Antibody variants against a GreA/GreB C-terminal domain protein

The target is a Bacillaceae protein containing a transcription elongation factor GreA/GreB C-terminal domain: MSHKVYHPLGESLIRQLAFIDKNCTEFISSYFSSDTREYLNFFYKYTHEVQKYLLSFSALSEDISVVPKIFIESQVSLMYLDNKQTEQFTICFPDQSDPDKGNISFLSPVGSQLLLRSAGEKLVLTTPGGSTEVFIKEIKFKSNW

The starting antibody Fv, and the first lead, is: VH: QVQLQESGPGLVKPSETLSLTCTVSGFSSRWSSYHWVRQAPGKGLEWLGVIYGRGRTKYNTPFTSRLTISVDTSKNQFSLKLSSVTAADTAVYYCARGFDPILPHWGQGTLVTVSS VL: EIVLTQSPDFQSVTPKEKVTITCRASQSVSSNLHWYQQKPDQSPKLLIKHASTLQSGIPSRFSGSGSGTDFTLTINSLEAEDAATYYCQQTKSYPFTFGQGTKLEIK

The heavy chain covers a largely hydrophobic target surface including Tyr80, Phe89, Ile104 and Val110, along with acidic Asp82, Glu87 and Asp100 and the loop carrying Pro128 and Gly129. The light chain meets helical segments around target Tyr31 and Pro94. Antibody residues are marked heavy or light, and numbering is sequential along each chain. Every structure and outcome here is predicted, and none comes from measurement.

Problem 1. Heavy Trp31, in CDR-H1, hydrogen-bonds to target Tyr80 and nestles among Tyr80, Phe89, Val110, Leu125, Thr127 and Thr132. What does W31A do?

Solution. It is expected to reduce affinity greatly. The antibody can no longer be placed reliably, probably because a methyl group leaves this hydrophobic pocket unfilled.

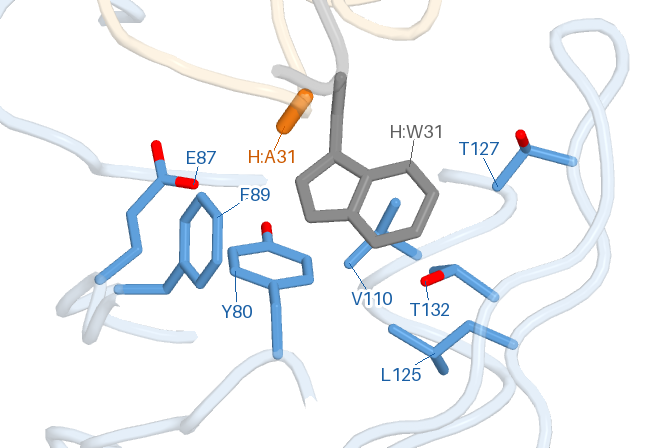
Heavy W31A, with the old side chain gray, the new one orange and target residues, including Tyr80 and Phe89, blue. Only one of the repeated predictions is pictured each time, with dashes for its possible hydrogen bonds; the text follows the consensus of the predictions, so the two can differ.

Problem 2. Heavy Pro101, in CDR-H3, rests against target Pro128. How does P101N fare?

Solution. This variant is expected to be a stronger binder and becomes the current lead. Asparagine only grazes target Pro128, and heavy Asp100 loses its packing against target Ser108, so the contacts do not explain the gain.

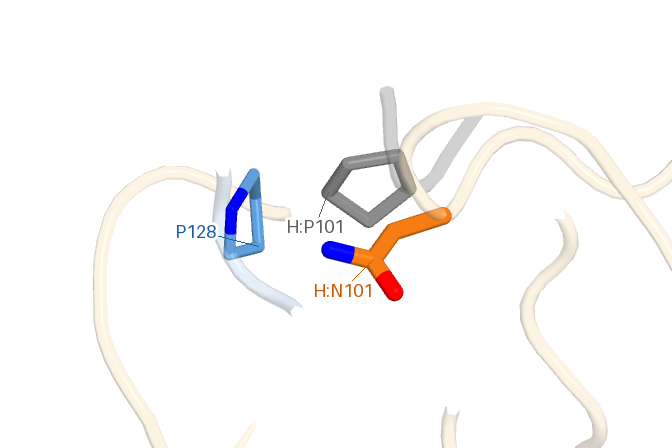
Heavy P101N beside target Pro128.

Problem 3. Heavy Phe99, in CDR-H3, lies against target Pro99 and Ile104. What follows from F99I?

Solution. A far weaker binder is expected. No dependable binding arrangement emerges, suggesting that branched isoleucine, though hydrophobic, cannot replace the flat ring.

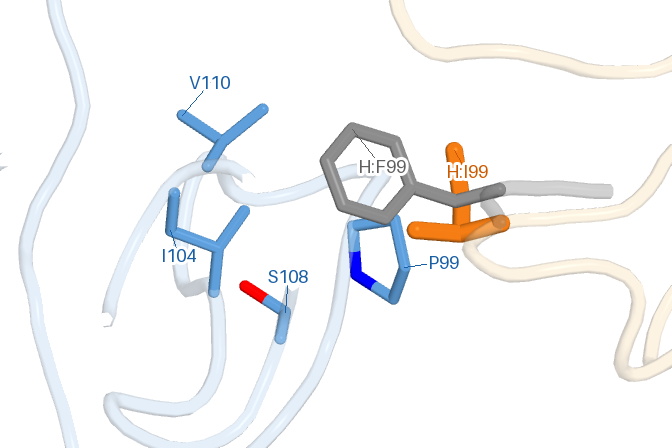
Heavy F99I near target Pro99 and Ile104.

Problem 4. Light Ser30, in CDR-L1, just brushes target Ser33. What is the effect of S30L?

Solution. Expected affinity is about the same, and the current lead stays. Leucine only skims target Ser30 and Ser33, probably burying too little surface to matter.

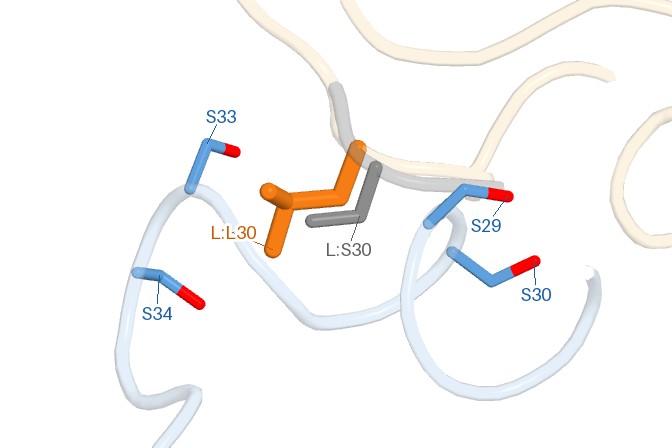
Light S30L near target Ser30 and Ser33.

Problem 5. Heavy Tyr52, in CDR-H2, covers target Pro128 and Gly129, while heavy Phe99 meets target Pro99 and Ile104. How does Y52M/F99Y compare?

Solution. The pair is expected to reduce affinity. Heavy Tyr99 keeps both partners and adds target Val110, but heavy Met52 loses target Pro128, and heavy Arg56 stops leaning on target Gly129. Poorer loop coverage may be responsible, though neither edit is tested alone.

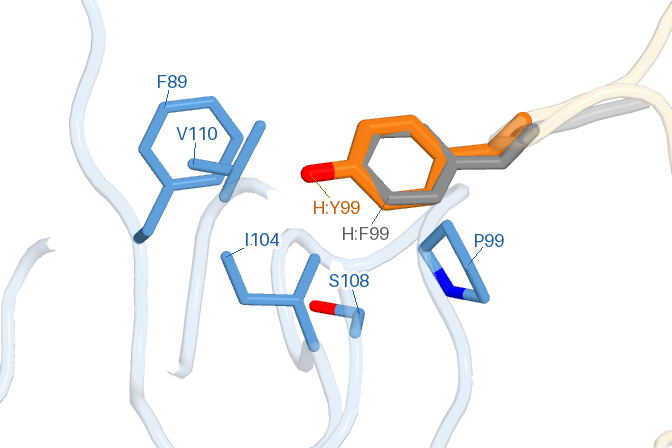
Heavy F99Y near target Pro99, Ile104 and Val110.

Problem 6. Heavy Arg30, in CDR-H1, lies along target Tyr80, forms a salt bridge with Asp82 and hydrogen-bonds to Thr132. What does R30M do?

Solution. Little change in affinity is expected, and the edit is not kept. Methionine sits against target Tyr80 and Thr132, and this packing may offset the lost polar bonds.

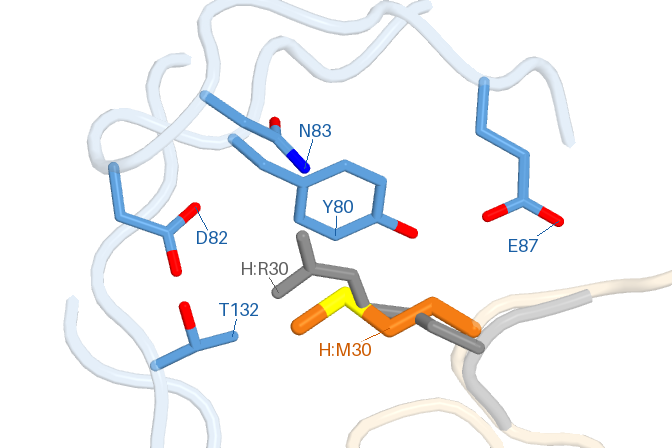
Heavy R30M near target Tyr80, Asp82 and Thr132.

Problem 7. Heavy Tyr52 spans target Pro128 and Gly129. What happens with Y52H?

Solution. The variant is expected to be a weaker binder. Histidine retains only target Gly129. Elsewhere, heavy Phe27 loses target Asp100, while heavy Arg54 gains target Thr132 and light Tyr94 hydrogen-bonds to the target Pro128 backbone. The smaller, more polar ring probably covers the proline poorly.

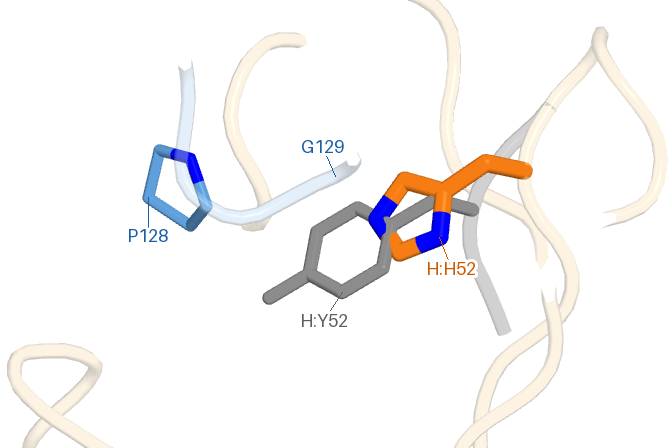
Heavy Y52H beside target Pro128 and Gly129.

Problem 8. Heavy Phe99 presses against target Pro99 and Ile104. How does F99L fare?

Solution. This edit is expected to reduce affinity sharply. As with isoleucine, no reliable complex is predicted, which points to a need for aromatic shape.

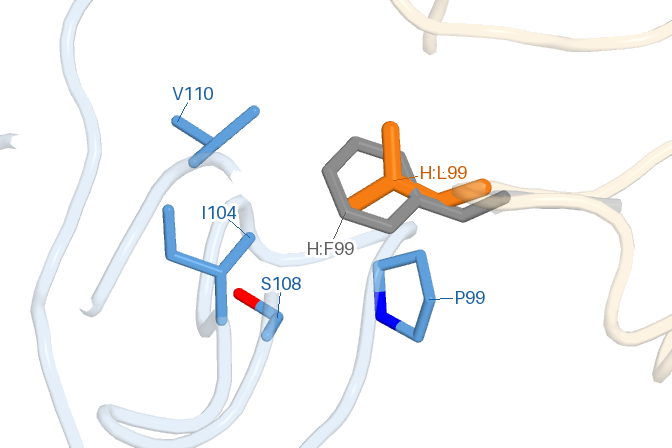
Heavy F99L near target Pro99 and Ile104.

Problem 9. Heavy Arg30 engages target Tyr80, Asp82 and Thr132, and heavy Tyr52 meets target Pro128 and Gly129. What does R30W/Y52H do?

Solution. A much weaker binder is expected, and its position on the target is uncertain. Y52H alone costs less in round 7, so tryptophan probably adds to the harm, perhaps by crowding.

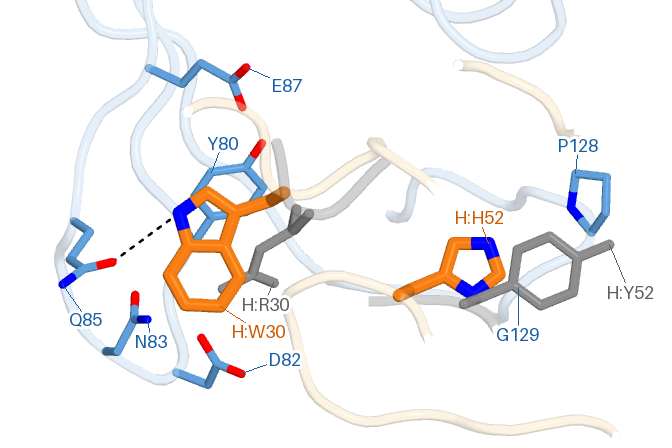
Heavy R30W/Y52H with target Tyr80, Asp82, Pro128 and Gly129.

Problem 10. Light Tyr94, in CDR-L3, makes glancing contact with target Pro128. What follows from Y94R?

Solution. It is expected to reduce affinity greatly. Arginine still grazes the proline, but heavy Arg56 loses its hydrogen bond to the target Pro128 backbone. The added positive charge may disturb heavy Arg56, though the contacts hardly explain so large an effect.

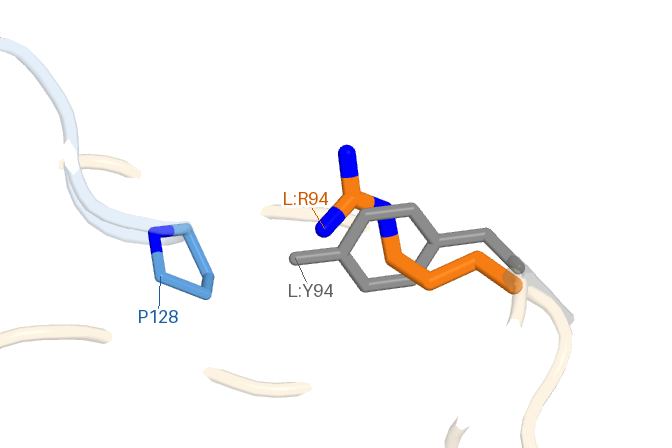
Light Y94R beside target Pro128.

Problem 11. Heavy Arg30 touches target Tyr80 and bonds with Asp82 and Thr132. How does R30K compare?

Solution. Lysine is expected to give a weaker binder. It keeps target Tyr80 but trades Asp82 and Thr132 for a hydrogen bond to Gln85. Heavy Arg54 picks up target Thr132, and light Thr53 target Asp95. Since methionine is tolerated, fit seems to matter more here than charge.

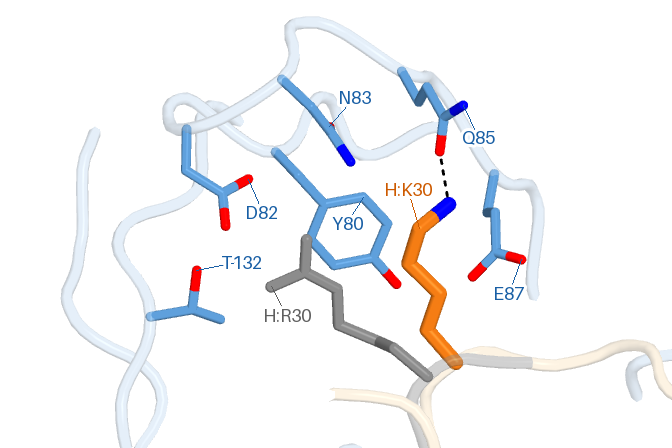
Heavy R30K near target Tyr80, Asp82, Gln85 and Thr132.

Problem 12. Heavy Arg56, in CDR-H2, hydrogen-bonds to the target Pro128 backbone and leans on Gly129. What is the effect of R56K?

Solution. Affinity is expected to hold roughly steady, so the current lead remains. Lysine makes the same contacts, presumably because it too is a long hydrogen-bond donor.

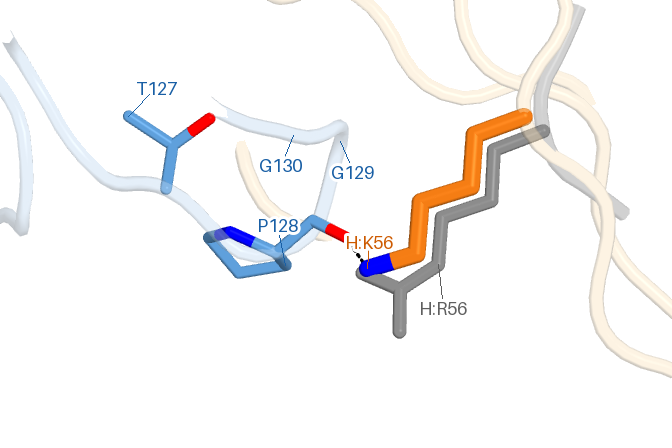
Heavy R56K near target Pro128 and Gly129.

Problem 13. Heavy Tyr52 lies over target Pro128 and Gly129. What happens with Y52W?

Solution. A comparable binder is expected, and tyrosine stays. Unlike methionine and histidine, tryptophan keeps both contacts, suggesting that this loop suits a broad aromatic face.

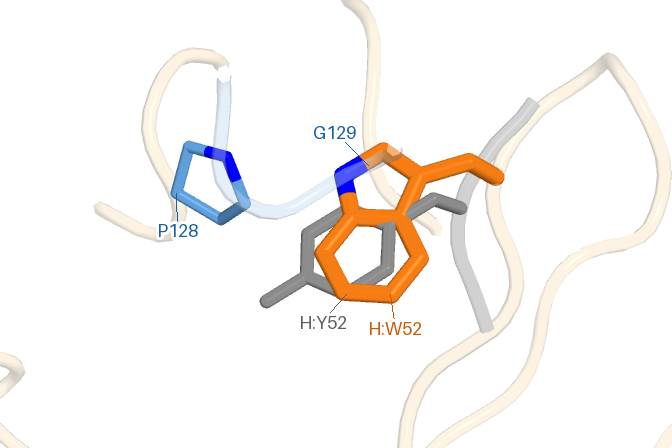
Heavy Y52W beside target Pro128 and Gly129.

Problem 14. Heavy Arg54, in CDR-H2, forms a salt bridge with target Asp82 and hydrogen-bonds to the Ser131 backbone. Heavy Pro104, in CDR-H3, has no consistent target partner. What does R54N/P104Q do?

Solution. Together the edits are expected to enhance affinity, and both join the current lead. Heavy Asn54 hydrogen-bonds to the target Gly129 backbone, and heavy Gln104 brushes target Pro99. Light Tyr94 replaces heavy Arg56 in bonding to the target Pro128 backbone, and the heavy Arg30 backbone bonds to target Glu87. This rearranged network may fit better, but neither edit can be credited alone.

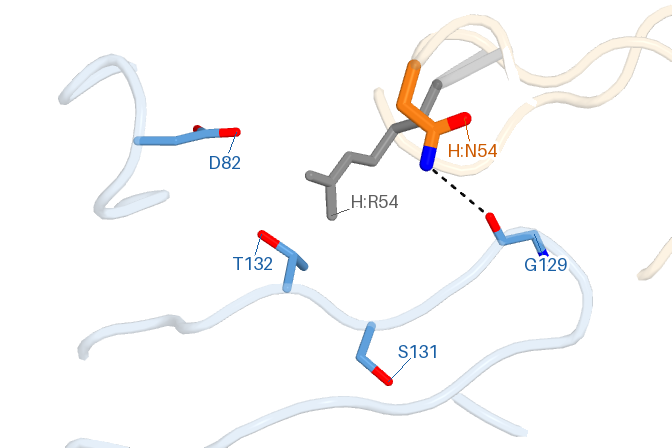
Heavy R54N near target Asp82, Gly129 and Ser131.

Problem 15. In the current lead, heavy Phe99 still meets target Pro99 and Ile104. How does F99L fare in this setting?

Solution. Again, a far weaker binder is expected. This time leucine keeps both partners, and heavy Val2, Phe27 and Arg30 gain contacts. These changes do not explain the loss, though the ring may simply fit more closely.

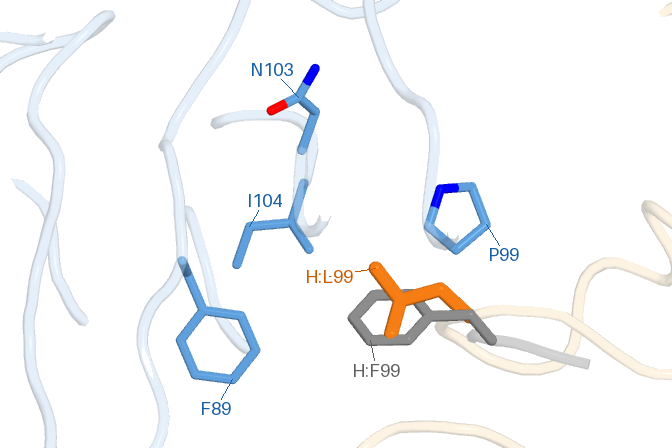
Heavy F99L near target Phe89, Pro99 and Ile104.

Problem 16. Heavy Trp31 hydrogen-bonds to target Tyr80 within the pocket that also includes Phe89, Val110, Leu125, Thr127 and Thr132. What follows from W31F?

Solution. The edit is expected to enhance affinity and is carried forward. Phenylalanine gives up the hydrogen bond and target Thr132 but keeps the other packing, while light Lys49 gains a hydrogen bond to target Ser97. Unlike alanine, it probably still fills the pocket, and may let the antibody settle better than tryptophan does.

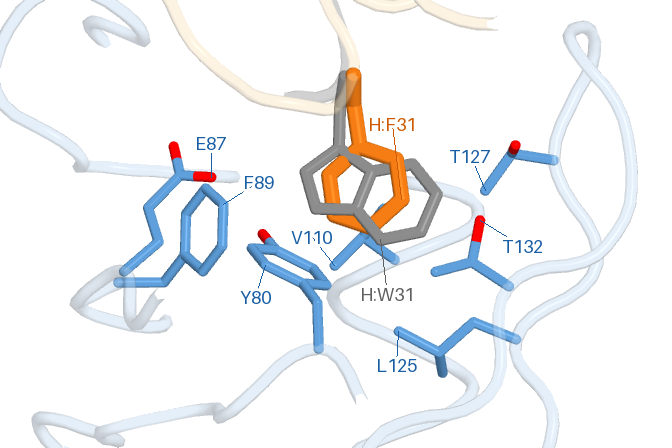
Heavy W31F among target Tyr80, Phe89, Val110 and Leu125.

Problem 17. Heavy Arg56 now only skims target Pro128, Gly129 and Gly130. What does R56N do?

Solution. Expected affinity is essentially unchanged, and the current lead stands. Asparagine hydrogen-bonds to the target Gly129 backbone, perhaps merely replacing a bond to water.

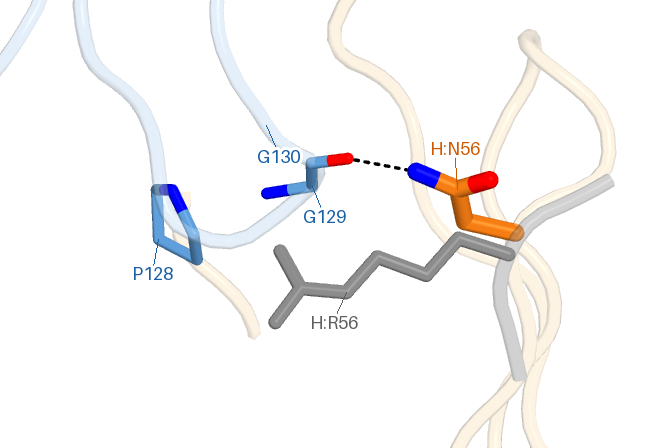
Heavy R56N near target Pro128, Gly129 and Gly130.

The best design overall carries heavy W31F/R54N/P101N/P104Q and is expected to be a far stronger binder than the start: VH: QVQLQESGPGLVKPSETLSLTCTVSGFSSRFSSYHWVRQAPGKGLEWLGVIYGNGRTKYNTPFTSRLTISVDTSKNQFSLKLSSVTAADTAVYYCARGFDNILQHWGQGTLVTVSS VL: EIVLTQSPDFQSVTPKEKVTITCRASQSVSSNLHWYQQKPDQSPKLLIKHASTLQSGIPSRFSGSGSGTDFTLTINSLEAEDAATYYCQQTKSYPFTFGQGTKLEIK

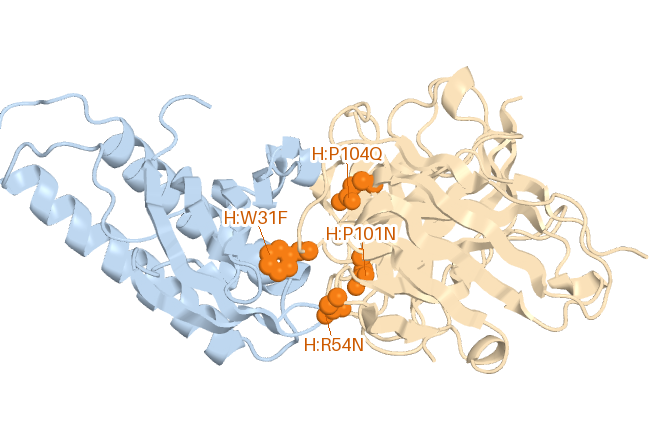
The final complex, with the target pale blue, the antibody pale orange and side chains that differ from the start as orange spheres.

The predictions favor an interface built on aromatic side chains: phenylalanine at heavy 31 in the pocket by target Tyr80 and Phe89, phenylalanine at heavy 99 against target Pro99 and Ile104, and tyrosine or tryptophan at heavy 52 over target Pro128. Around these, they favor heavy Asn101, heavy Asn54 together with Gln104, arginine or methionine at heavy 30, and light Tyr94. Heavy Arg97 and His105 bond to target Asp100 in the model but are never varied, while heavy 56 and light 30 tolerate the edits tried.

The predictions argue against alanine at heavy 31, leucine or isoleucine at heavy 99, histidine at heavy 52, arginine at light 94, and lysine or probably tryptophan at heavy 30.